# Side-chain swaps in a minibinder for a peptidyl-prolyl isomerase

The target is a eukaryotic peptidyl-prolyl cis-trans isomerase.

Target sequence: MSQQNPIVFFDVSIGGRPAGRMKMELFADVVPKTAENFRQLCTGEYKKNGEPQGYKNCTFHRVIKDFMIQGGDFLKGDGTGSMSIYGEKFADENFTIKHTGPGLLSMANSGPNTNGCQFFITSTKTEYLDGRHVVFGKLIDGLLTLRKIENVQTGPNNKPKLPVVITECGEY

Starting binder: PDTEEEREEVLRQLNELIKEIKEKKAKSKKKDWFQFQIEIVERFKKAHLEGKLTVAVIRDQIRVTREFVNAQ

In silico complex, binder last:
Amino acid sequence: MSQQNPIVFFDVSIGGRPAGRMKMELFADVVPKTAENFRQLCTGEYKKNGEPQGYKNCTFHRVIKDFMIQGGDFLKGDGTGSMSIYGEKFADENFTIKHTGPGLLSMANSGPNTNGCQFFITSTKTEYLDGRHVVFGKLIDGLLTLRKIENVQTGPNNKPKLPVVITECGEY
Amino acid sequence: PDTEEEREEVLRQLNELIKEIKEKKAKSKKKDWFQFQIEIVERFKKAHLEGKLTVAVIRDQIRVTREFVNAQ
């Protein structure tokens, strides 16, 4: 069998109204450890005290037009939370894939080797982030949904004024 | 659209950030890490001078980079 990268999805709402589905390929062939963390947080199969951990009902808490949308802090919801299936933080696996355009999934961090649960999806080329953030996937469908999120009104710290929520997520 | 005044201000802020990181690098055992941060900020500066970035993106990245370097 040829090795096939995982395909995962987010169903997203903005202010309680459905905004569509984003379908994403995870580059397990290049960054298997980073891809597996994201995959398990999409499926909820990682448990803590018997409770699934992951992106269901998580928000995109930081949105900047012409840059990226950021989410995945299911612990705090404000960018201060960190967790992975490997522990609180894990190492930068590699920087092989560059920030070459819109729709790339990349790990948020607070410096070298601080990957956790938070991620961003680029809305444009962000090559100045190359070597600082690990790219681990790409959007393969749902660009319209990405553009809807990118264009929400935001307040202080680029937080959306209406909640942008992953109402459902999983693996195909 | 960004004004020329806003664009000049964030260029000054980028230059000040590079200076701040260089000072931290001089006092740190993690010199390669701080040098890498300087190189990243220089990329933002180059992209800004080429007109490739908005002021909003640069302001955000200055804030985030300061948080990174201050946590070291």
């Amino acid at each position: 069998m040829s090795q096939q990268n995982p395909i995962v999805f987010f169903d997203v709402s903005i202010g309680g109204r459905p905004a569509g589905r984003m379908k994403m390929e995870l580059f397990a062939d290049v960054v298997p450890k980073t891809a597996e963390n994201f995959r398990q947080l999409c499926t909820g199969e990682y448990k803590k005290n018997g409770e699934p951990q992951g992106y269901k009902n998580c928000t995109f808490h930081r949105v900047i037009k012409d840059f990226m949308i950021q989410g995945g802090d299911f612990l705090k919801g404000d960018g201060t939370g960190s967790m992975s299936i490997y522990g609180e933080k894990f190492a930068d696996e590699n920087f092989t894939i560059k920030h070459t355009g819109p729709g790339l999934l990349s790990m948020a961090n607070s410096g070298p080797n601080t990957n956790g649960c938070q991620f961003f999806i680029t809305s444009t080329k962000t090559e100045y982030l190359d070597g600082r953030h690990v790219v681990f996937g790409k959007l393969i469908d749902g660009l319209l949904t990405l553009r809807k999120i990118e264009n929400v009104q935001t307040g202080p710290n680029n937080k959306p004024k209406l909640p942008v929520v992953i109402t459902e997520c999983g693996e195909y | 659209p960004d004004t020329e005044e806003e664009r000049e201000e964030v260029l000054r802020q980028l230059n000040e950030l590079i200076k701040e990181i260089k000072e931290k690098k001089a006092k740190s055992k993690k010199k390669d890490w701080f040098q890498f941060q300087i190189e990243i900020v220089e990329r933002f500066k180059k992209a800004h001078l080429e007109g490739k970035l908005t002021v909003a993106v640069i302001r955000d990245q200055i804030r985030v980079t300061r948080e990174f370097v201050n946590a070291q």

Every structure and every effect on binding described here is computed, not measured.

## Design 1: p.Gln61Asp and p.Phe68Gln

Binder Gln61 rests against target Phe67, and binder Phe68 against target Asn109, Ser110 and Arg132. What happens when they become aspartate and glutamine?

Prediction: Predicted affinity decreases sharply, and no reliable binding pose emerges. Placing a charge beside a hydrophobic ring and giving up aromatic packing could both be costly. The starting binder remains the parent, on which the next swaps are made.

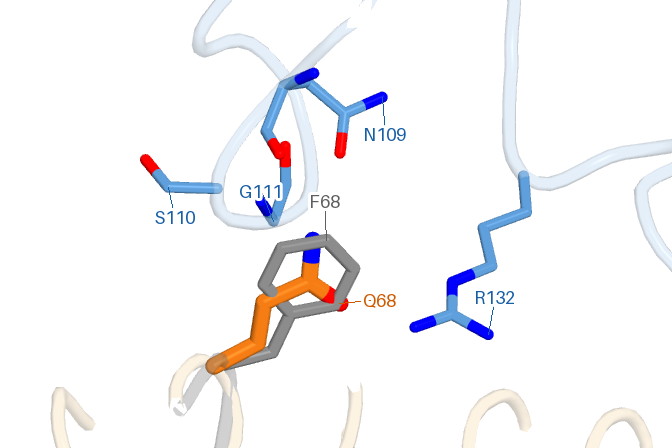
p.Phe68Gln overlaid on the parent's pose, with the old side chain gray, the new orange, and target Asn109, Ser110 and Arg132 blue. Throughout, dashed lines are the polar contacts of just the one model drawn; the text follows the consensus of the predictions, so the two can differ.

## Design 2: p.Phe44Tyr and p.Asp60Glu

Binder Phe44 contacts target Tyr128 and Leu129, while binder Asp60 forms a salt bridge with target Arg62 and touches Ile64. How do an added hydroxyl and a longer acid fare?

Prediction: Predicted binding is greatly reduced, leaving the pose uncertain. Both swaps are conservative, which suggests that at least one site needs an exact fit.

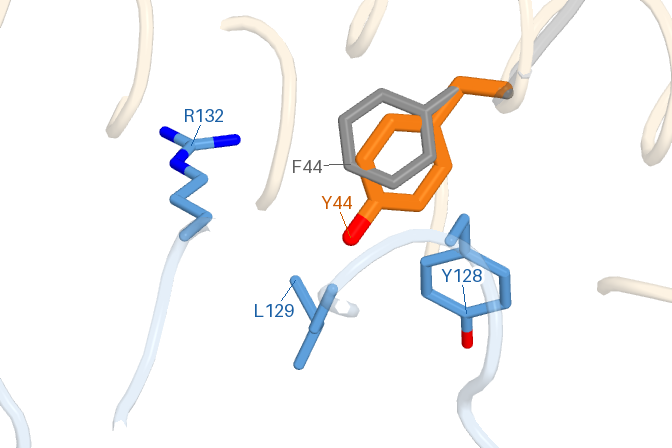
p.Phe44Tyr overlaid on the parent's pose, near target Tyr128 and Leu129.

## Design 3: p.Ile40Leu and p.Arg43Val

Binder Ile40 touches target Arg132. Binder Arg43 lies against target Tyr128 and hydrogen-bonds to the backbone of Asp130. What do leucine and valine do here?

Prediction: Predicted affinity increases greatly, and this design becomes the parent. Leu40 and Val43 still touch target Arg132 and Tyr128, respectively, but the binder shifts. Its Trp33 trades target Pro112 for a hydrogen bond to the Ser110 backbone, its Phe36 moves from target Gly131 to Gly111 and Pro112, and its Gln61 leaves target Phe67. The new seating may outweigh the lost bond to Asp130.

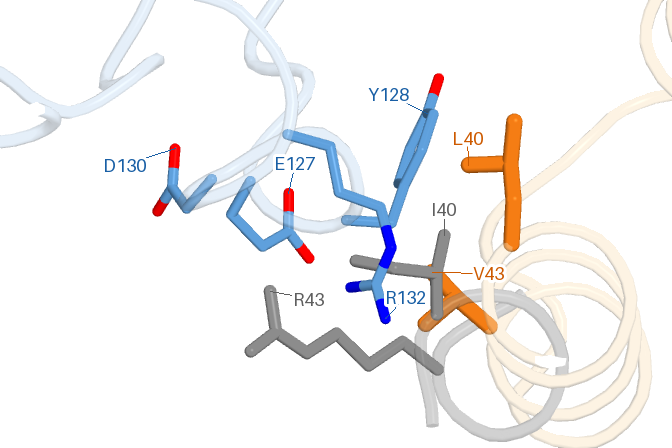
p.Arg43Val and p.Ile40Leu with target Tyr128, Asp130 and Arg132.

## Design 4: p.Trp33Gln and p.Phe68His

Binder Trp33 and Phe68 now both meet target Ser110, through a hydrogen bond and packing, respectively. What follows from swapping in glutamine and histidine?

Prediction: Predicted binding is improved, and both swaps carry forward. Gln33 touches target Pro112, while His68 stays against target Ser110. Smaller, more polar side chains may suit this largely polar loop, though neither swap is tested alone.

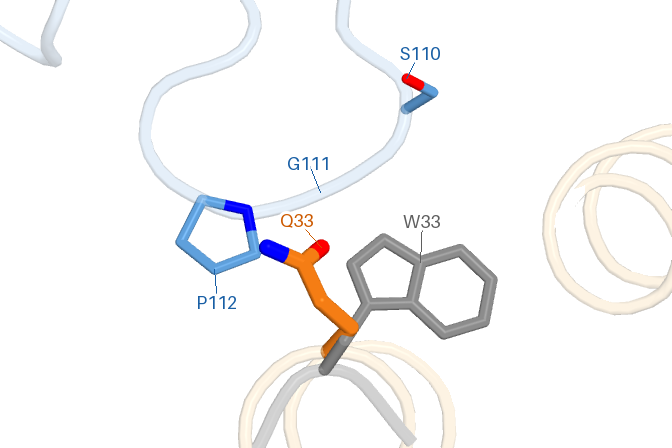
p.Trp33Gln beside target Ser110, Gly111 and Pro112.

## Design 5: p.Phe36Trp and p.His68Leu

Binder Phe36 covers target Gly111, Pro112 and Arg132, and binder His68 touches target Ser110. How do a larger ring and a leucine compare?

Prediction: Predicted binding is essentially unchanged, so the parent stays. Trp36 additionally reaches target Asn109, and Leu68 keeps the contact histidine made. The swaps may each be neutral, or they may cancel.

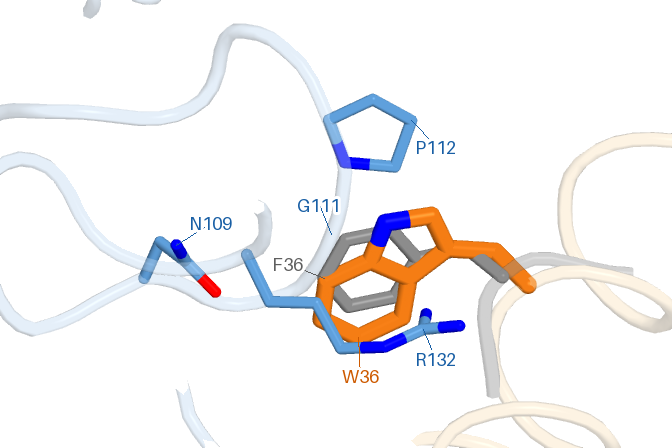
p.Phe36Trp with target Asn109, Gly111, Pro112 and Arg132.

## Design 6: p.Glu39Val and p.His68Glu

Binder Glu39 forms a salt bridge with target Arg132, and binder His68 sits against target Ser110. What if the first becomes valine and the second glutamate?

Prediction: Predicted affinity decreases steeply, with no dependable pose. Valine cannot pair with arginine's charge, a plausible cause, although the new acid at 68 may contribute.

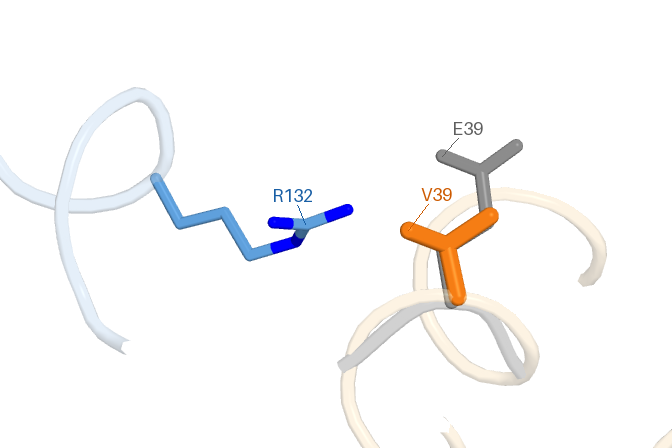
p.Glu39Val overlaid on the parent's pose, beside target Arg132.

## Design 7: p.Asp60Ser and p.Arg63Thr

Binder Asp60 pairs with target Arg62, touches Ile64 and hydrogen-bonds to Asn158. Binder Arg63 contacts target Asn157 and bonds to its backbone, but lies near the similarly charged Arg62. What do two small, neutral residues bring?

Prediction: Predicted binding is much reduced, and the binder cannot be placed reliably. Any relief from repulsion between the arginines seems too small to repay the loss of the salt bridge and perhaps the hydrogen bonds.

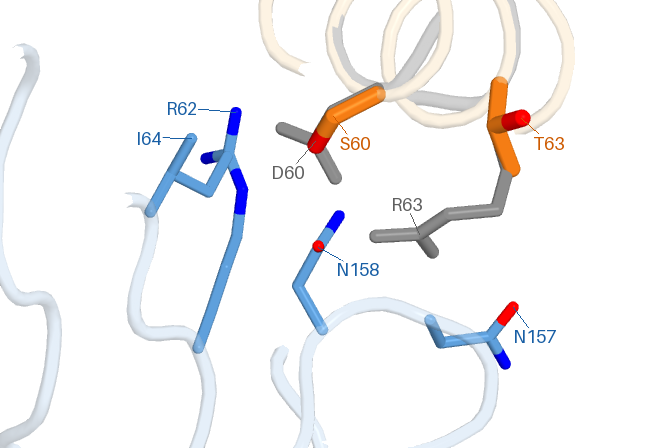
p.Asp60Ser and p.Arg63Thr overlaid on the parent's pose, near target Arg62, Asn157 and Asn158.

## Design 8: p.Phe36Leu and p.Ala47Phe

Binder Phe36 lies across target Gly111, Pro112 and Arg132, while binder Ala47 meets target Tyr128. What comes of removing one ring and adding another?

Prediction: A large decrease in predicted affinity follows, without a trustworthy pose. Leucine may cover the loop poorly, or phenylalanine may crowd the target's tyrosine.

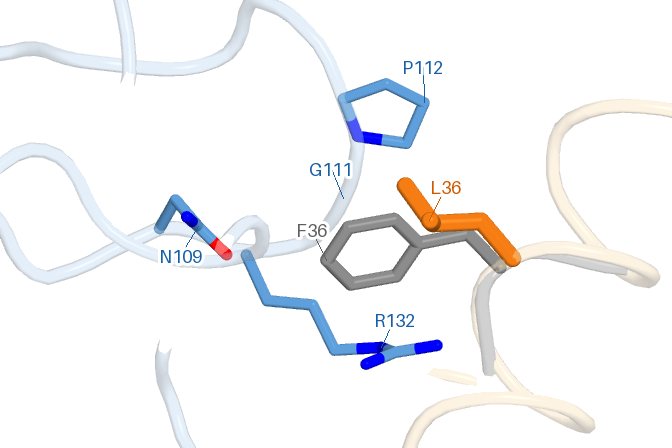
p.Phe36Leu overlaid on the parent's pose, near target Gly111, Pro112 and Arg132.

## Design 9: p.Gln33Lys and p.Glu39Leu

Binder Gln33 touches target Pro112, and binder Glu39 pairs with target Arg132. How do lysine and leucine perform?

Prediction: Predicted binding is strongly reduced, and the pose is unresolved. The swaps remove a salt bridge and make the binder more positive near a target arginine, which is probably unfavorable.

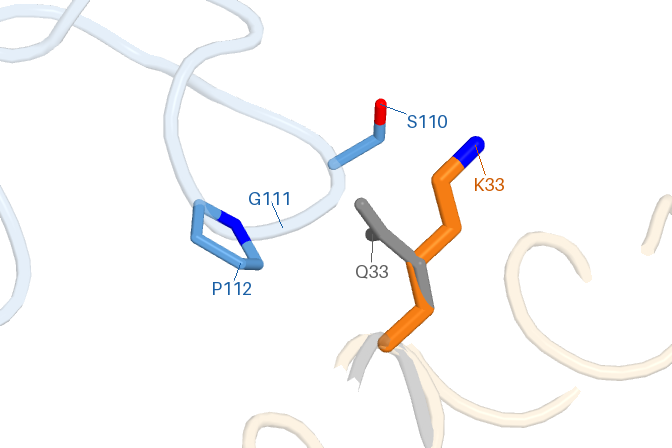
p.Gln33Lys overlaid on the parent's pose, near target Ser110 and Pro112.

## Design 10: p.Leu40Lys and p.Ala47Gly

Binder Leu40 leans on target Arg132, and binder Ala47 on target Tyr128. What is the effect of lysine and glycine?

Prediction: Predicted affinity decreases greatly, and no convincing complex forms. Lysine may repel the arginine, while glycine removes a packing methyl group and tends to loosen helices.

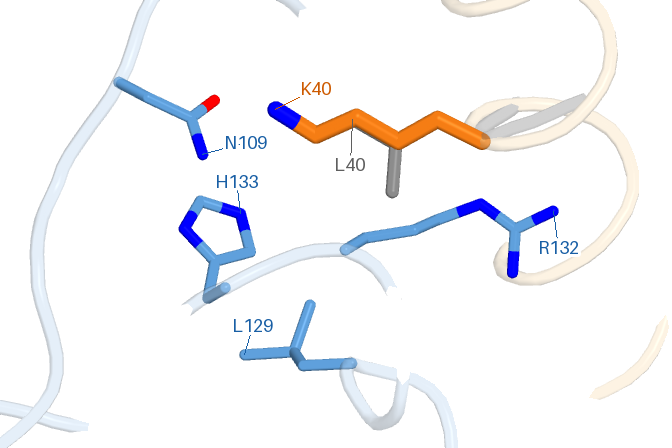
p.Leu40Lys overlaid on the parent's pose, near target Leu129 and Arg132.

## Design 11: p.Phe36Trp and p.Val43Ala

Binder Phe36 contacts target Gly111, Pro112 and Arg132, while binder Val43 only grazes target Tyr128 and Arg132. What happens when tryptophan is paired with alanine?

Prediction: Predicted affinity increases, making this the new parent. Trp36 adds target Asn109 to the earlier contacts, and Ala43 settles against target Tyr128. The same tryptophan brings no net gain in design 5, so either alanine helps, perhaps by allowing a closer fit, or Leu68 masks a benefit there.

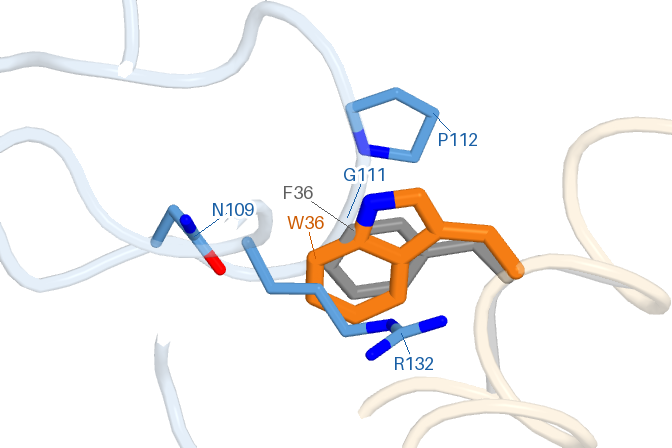
p.Phe36Trp among target Asn109, Gly111, Pro112 and Arg132.

## Design 12: p.Leu40Gln and p.Ala47Leu

Binder Leu40 and Ala47 touch target Arg132 and Tyr128, respectively. How do a polar glutamine and a larger leucine compare?

Prediction: Predicted binding is reduced. Both positions keep their partners, and the binder's Trp36 backbone gains a hydrogen bond to target Arg132. However, binder Trp36 leaves target Asn109, binder Phe44 leaves target Phe67, and binder Lys52 loses its salt bridge to target Glu127. The swaps may nudge the helix out of position.

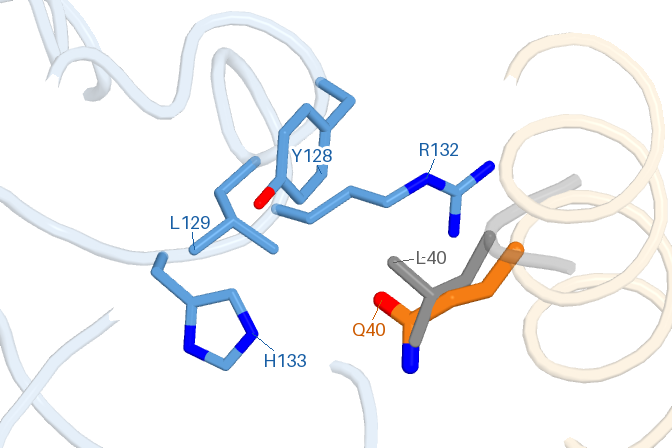
p.Leu40Gln with target Tyr128, Leu129 and Arg132.

## Design 13: p.Trp36Met and p.Asp60Tyr

Binder Trp36 spans target Asn109, Gly111, Pro112 and Arg132, and binder Asp60 engages target Arg62, Ile64 and Asn158. What do methionine and tyrosine change?

Prediction: Predicted affinity decreases sharply, and the binder's placement is uncertain. Methionine lacks the broad ring face, and tyrosine puts bulk where a compact charge was. Either could be responsible.

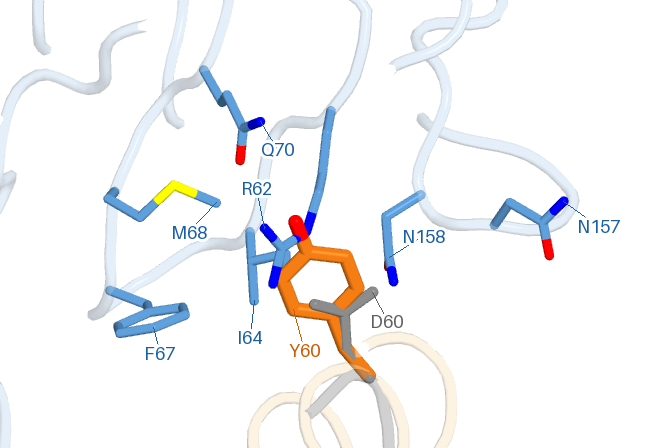
p.Asp60Tyr overlaid on the parent's pose, near target Arg62, Ile64 and Asn158.

## Design 14: p.Gln37Ser and p.Ala43Phe

Binder Gln37 hydrogen-bonds to the backbone of target Ser110, and binder Ala43 touches target Tyr128. What if the first shrinks and the second grows?

Prediction: Predicted binding is greatly reduced. Ser37 makes no lasting contact, and although Phe43 still meets the tyrosine, binder Trp36, Phe44 and Ala47 lose target Asn109, Phe67 and Tyr128, respectively. Serine is probably too short, and the ring may wedge the surfaces apart.

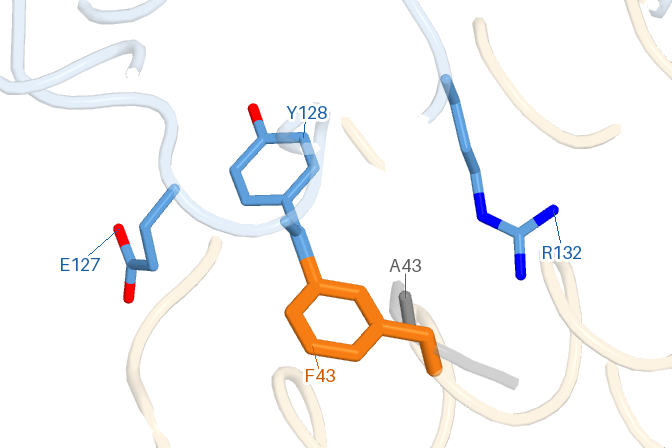
p.Ala43Phe beside target Glu127, Tyr128 and Arg132.

## Design 15: p.Glu39Trp and p.Asp60Thr

Binder Glu39 and Asp60 form salt bridges with target Arg132 and Arg62, and Asp60 also meets target Ile64 and Asn158. How do tryptophan and threonine fare instead?

Prediction: The decrease in predicted affinity is large, and no clear pose results. Neither replacement is charged, so the loss of the salt bridges is a likely explanation.

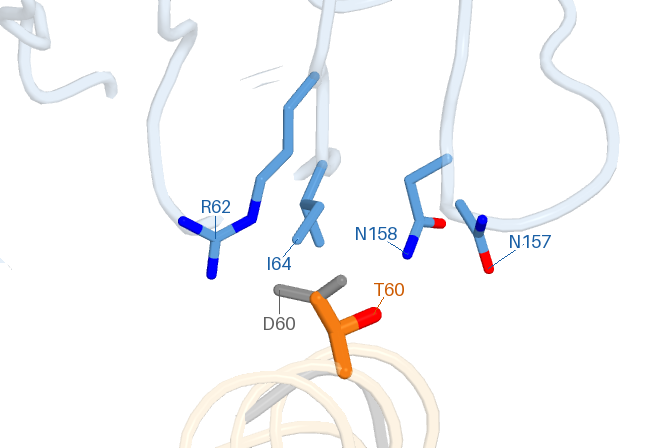
p.Asp60Thr overlaid on the parent's pose, near target Arg62, Ile64 and Asn158.

## Design 16: p.Trp36Gln and p.Ala47Met

Binder Trp36 rests on target Asn109, Gly111, Pro112 and Arg132, and binder Ala47 on target Tyr128. What happens with two flexible side chains?

Prediction: Predicted binding is strongly reduced. Gln36 retains only target Pro112. Met47 touches target Glu127 and Tyr128, but binder Glu39 and Lys52 lose their salt bridges. The added reach at 47 apparently cannot offset these losses.

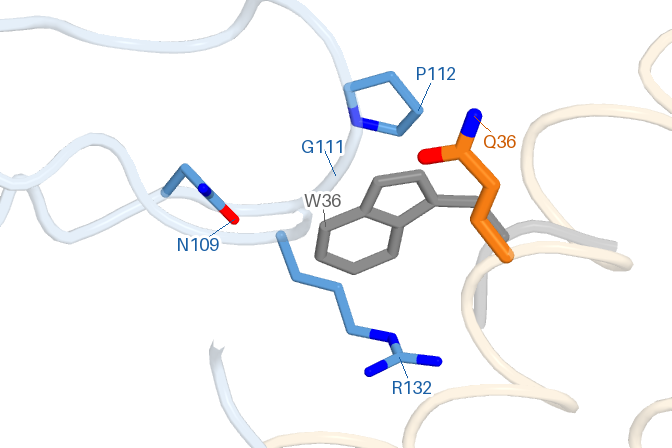
p.Trp36Gln with target Asn109, Gly111, Pro112 and Arg132.

## Design 17: p.Trp36Tyr and p.Lys52Tyr

Binder Trp36 covers target Asn109, Gly111, Pro112 and Arg132, while binder Lys52 pairs with target Glu127. What does tyrosine do at both positions?

Prediction: Predicted affinity decreases. Tyr36 keeps the same neighbors, hydrogen-bonding to target Asn109 and the Arg132 backbone, whereas Tyr52 only brushes target Glu127. The missing salt bridge may explain the decline, though the smaller ring at 36 could also matter.

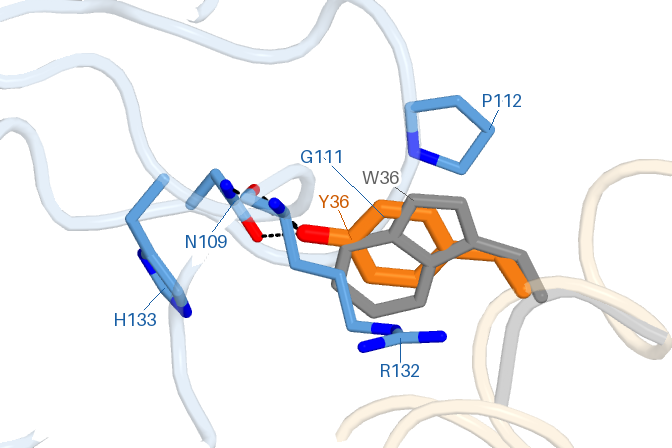
p.Trp36Tyr beside target Asn109, Pro112 and Arg132.

## What this target wants from a binder

Design 11 is the best overall, with predicted binding greatly improved over the start. It carries p.Trp33Gln, p.Phe36Trp, p.Ile40Leu, p.Arg43Ala and p.Phe68His.

Final binder: PDTEEEREEVLRQLNELIKEIKEKKAKSKKKDQFQWQIELVEAFKKAHLEGKLTVAVIRDQIRVTREHVNAQ

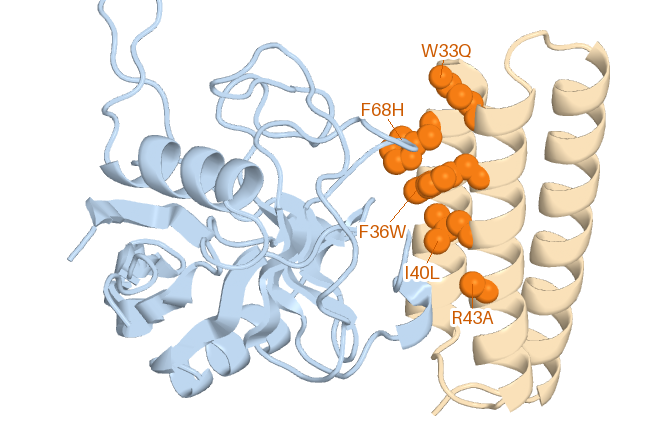
The final complex, with the target pale blue, the binder pale orange, and side chains that differ from the start as orange spheres.

Because the swaps come in pairs, preferences at single positions are inferences. On the binder's second helix, the predictions favor a broad aromatic at 36 against the target loop from Asn109 to Pro112, with Gln37 long enough to reach that loop's backbone. An acid at 39 and leucine at 40 engage target Arg132. Small residues at 43 and 47 fit against target Tyr128, while binder Phe44 meets target Phe67, Tyr128 and Leu129.

In the binder's following loop and third helix, the favored design pairs Lys52 with target Glu127 and Asp60 with target Arg62. Its hydrophobic Leu53 and Val57 cover target Tyr128 and Phe67, and its Arg63 and His68 meet target Asn157 and Ser110.

The predictions argue against removing the charges at binder positions 39, 52 and 60, placing a positive charge at 40, adding bulk at 43 or 47, or giving up the ring at 36. Even conservative swaps at 44 and 60 are disfavored when made together.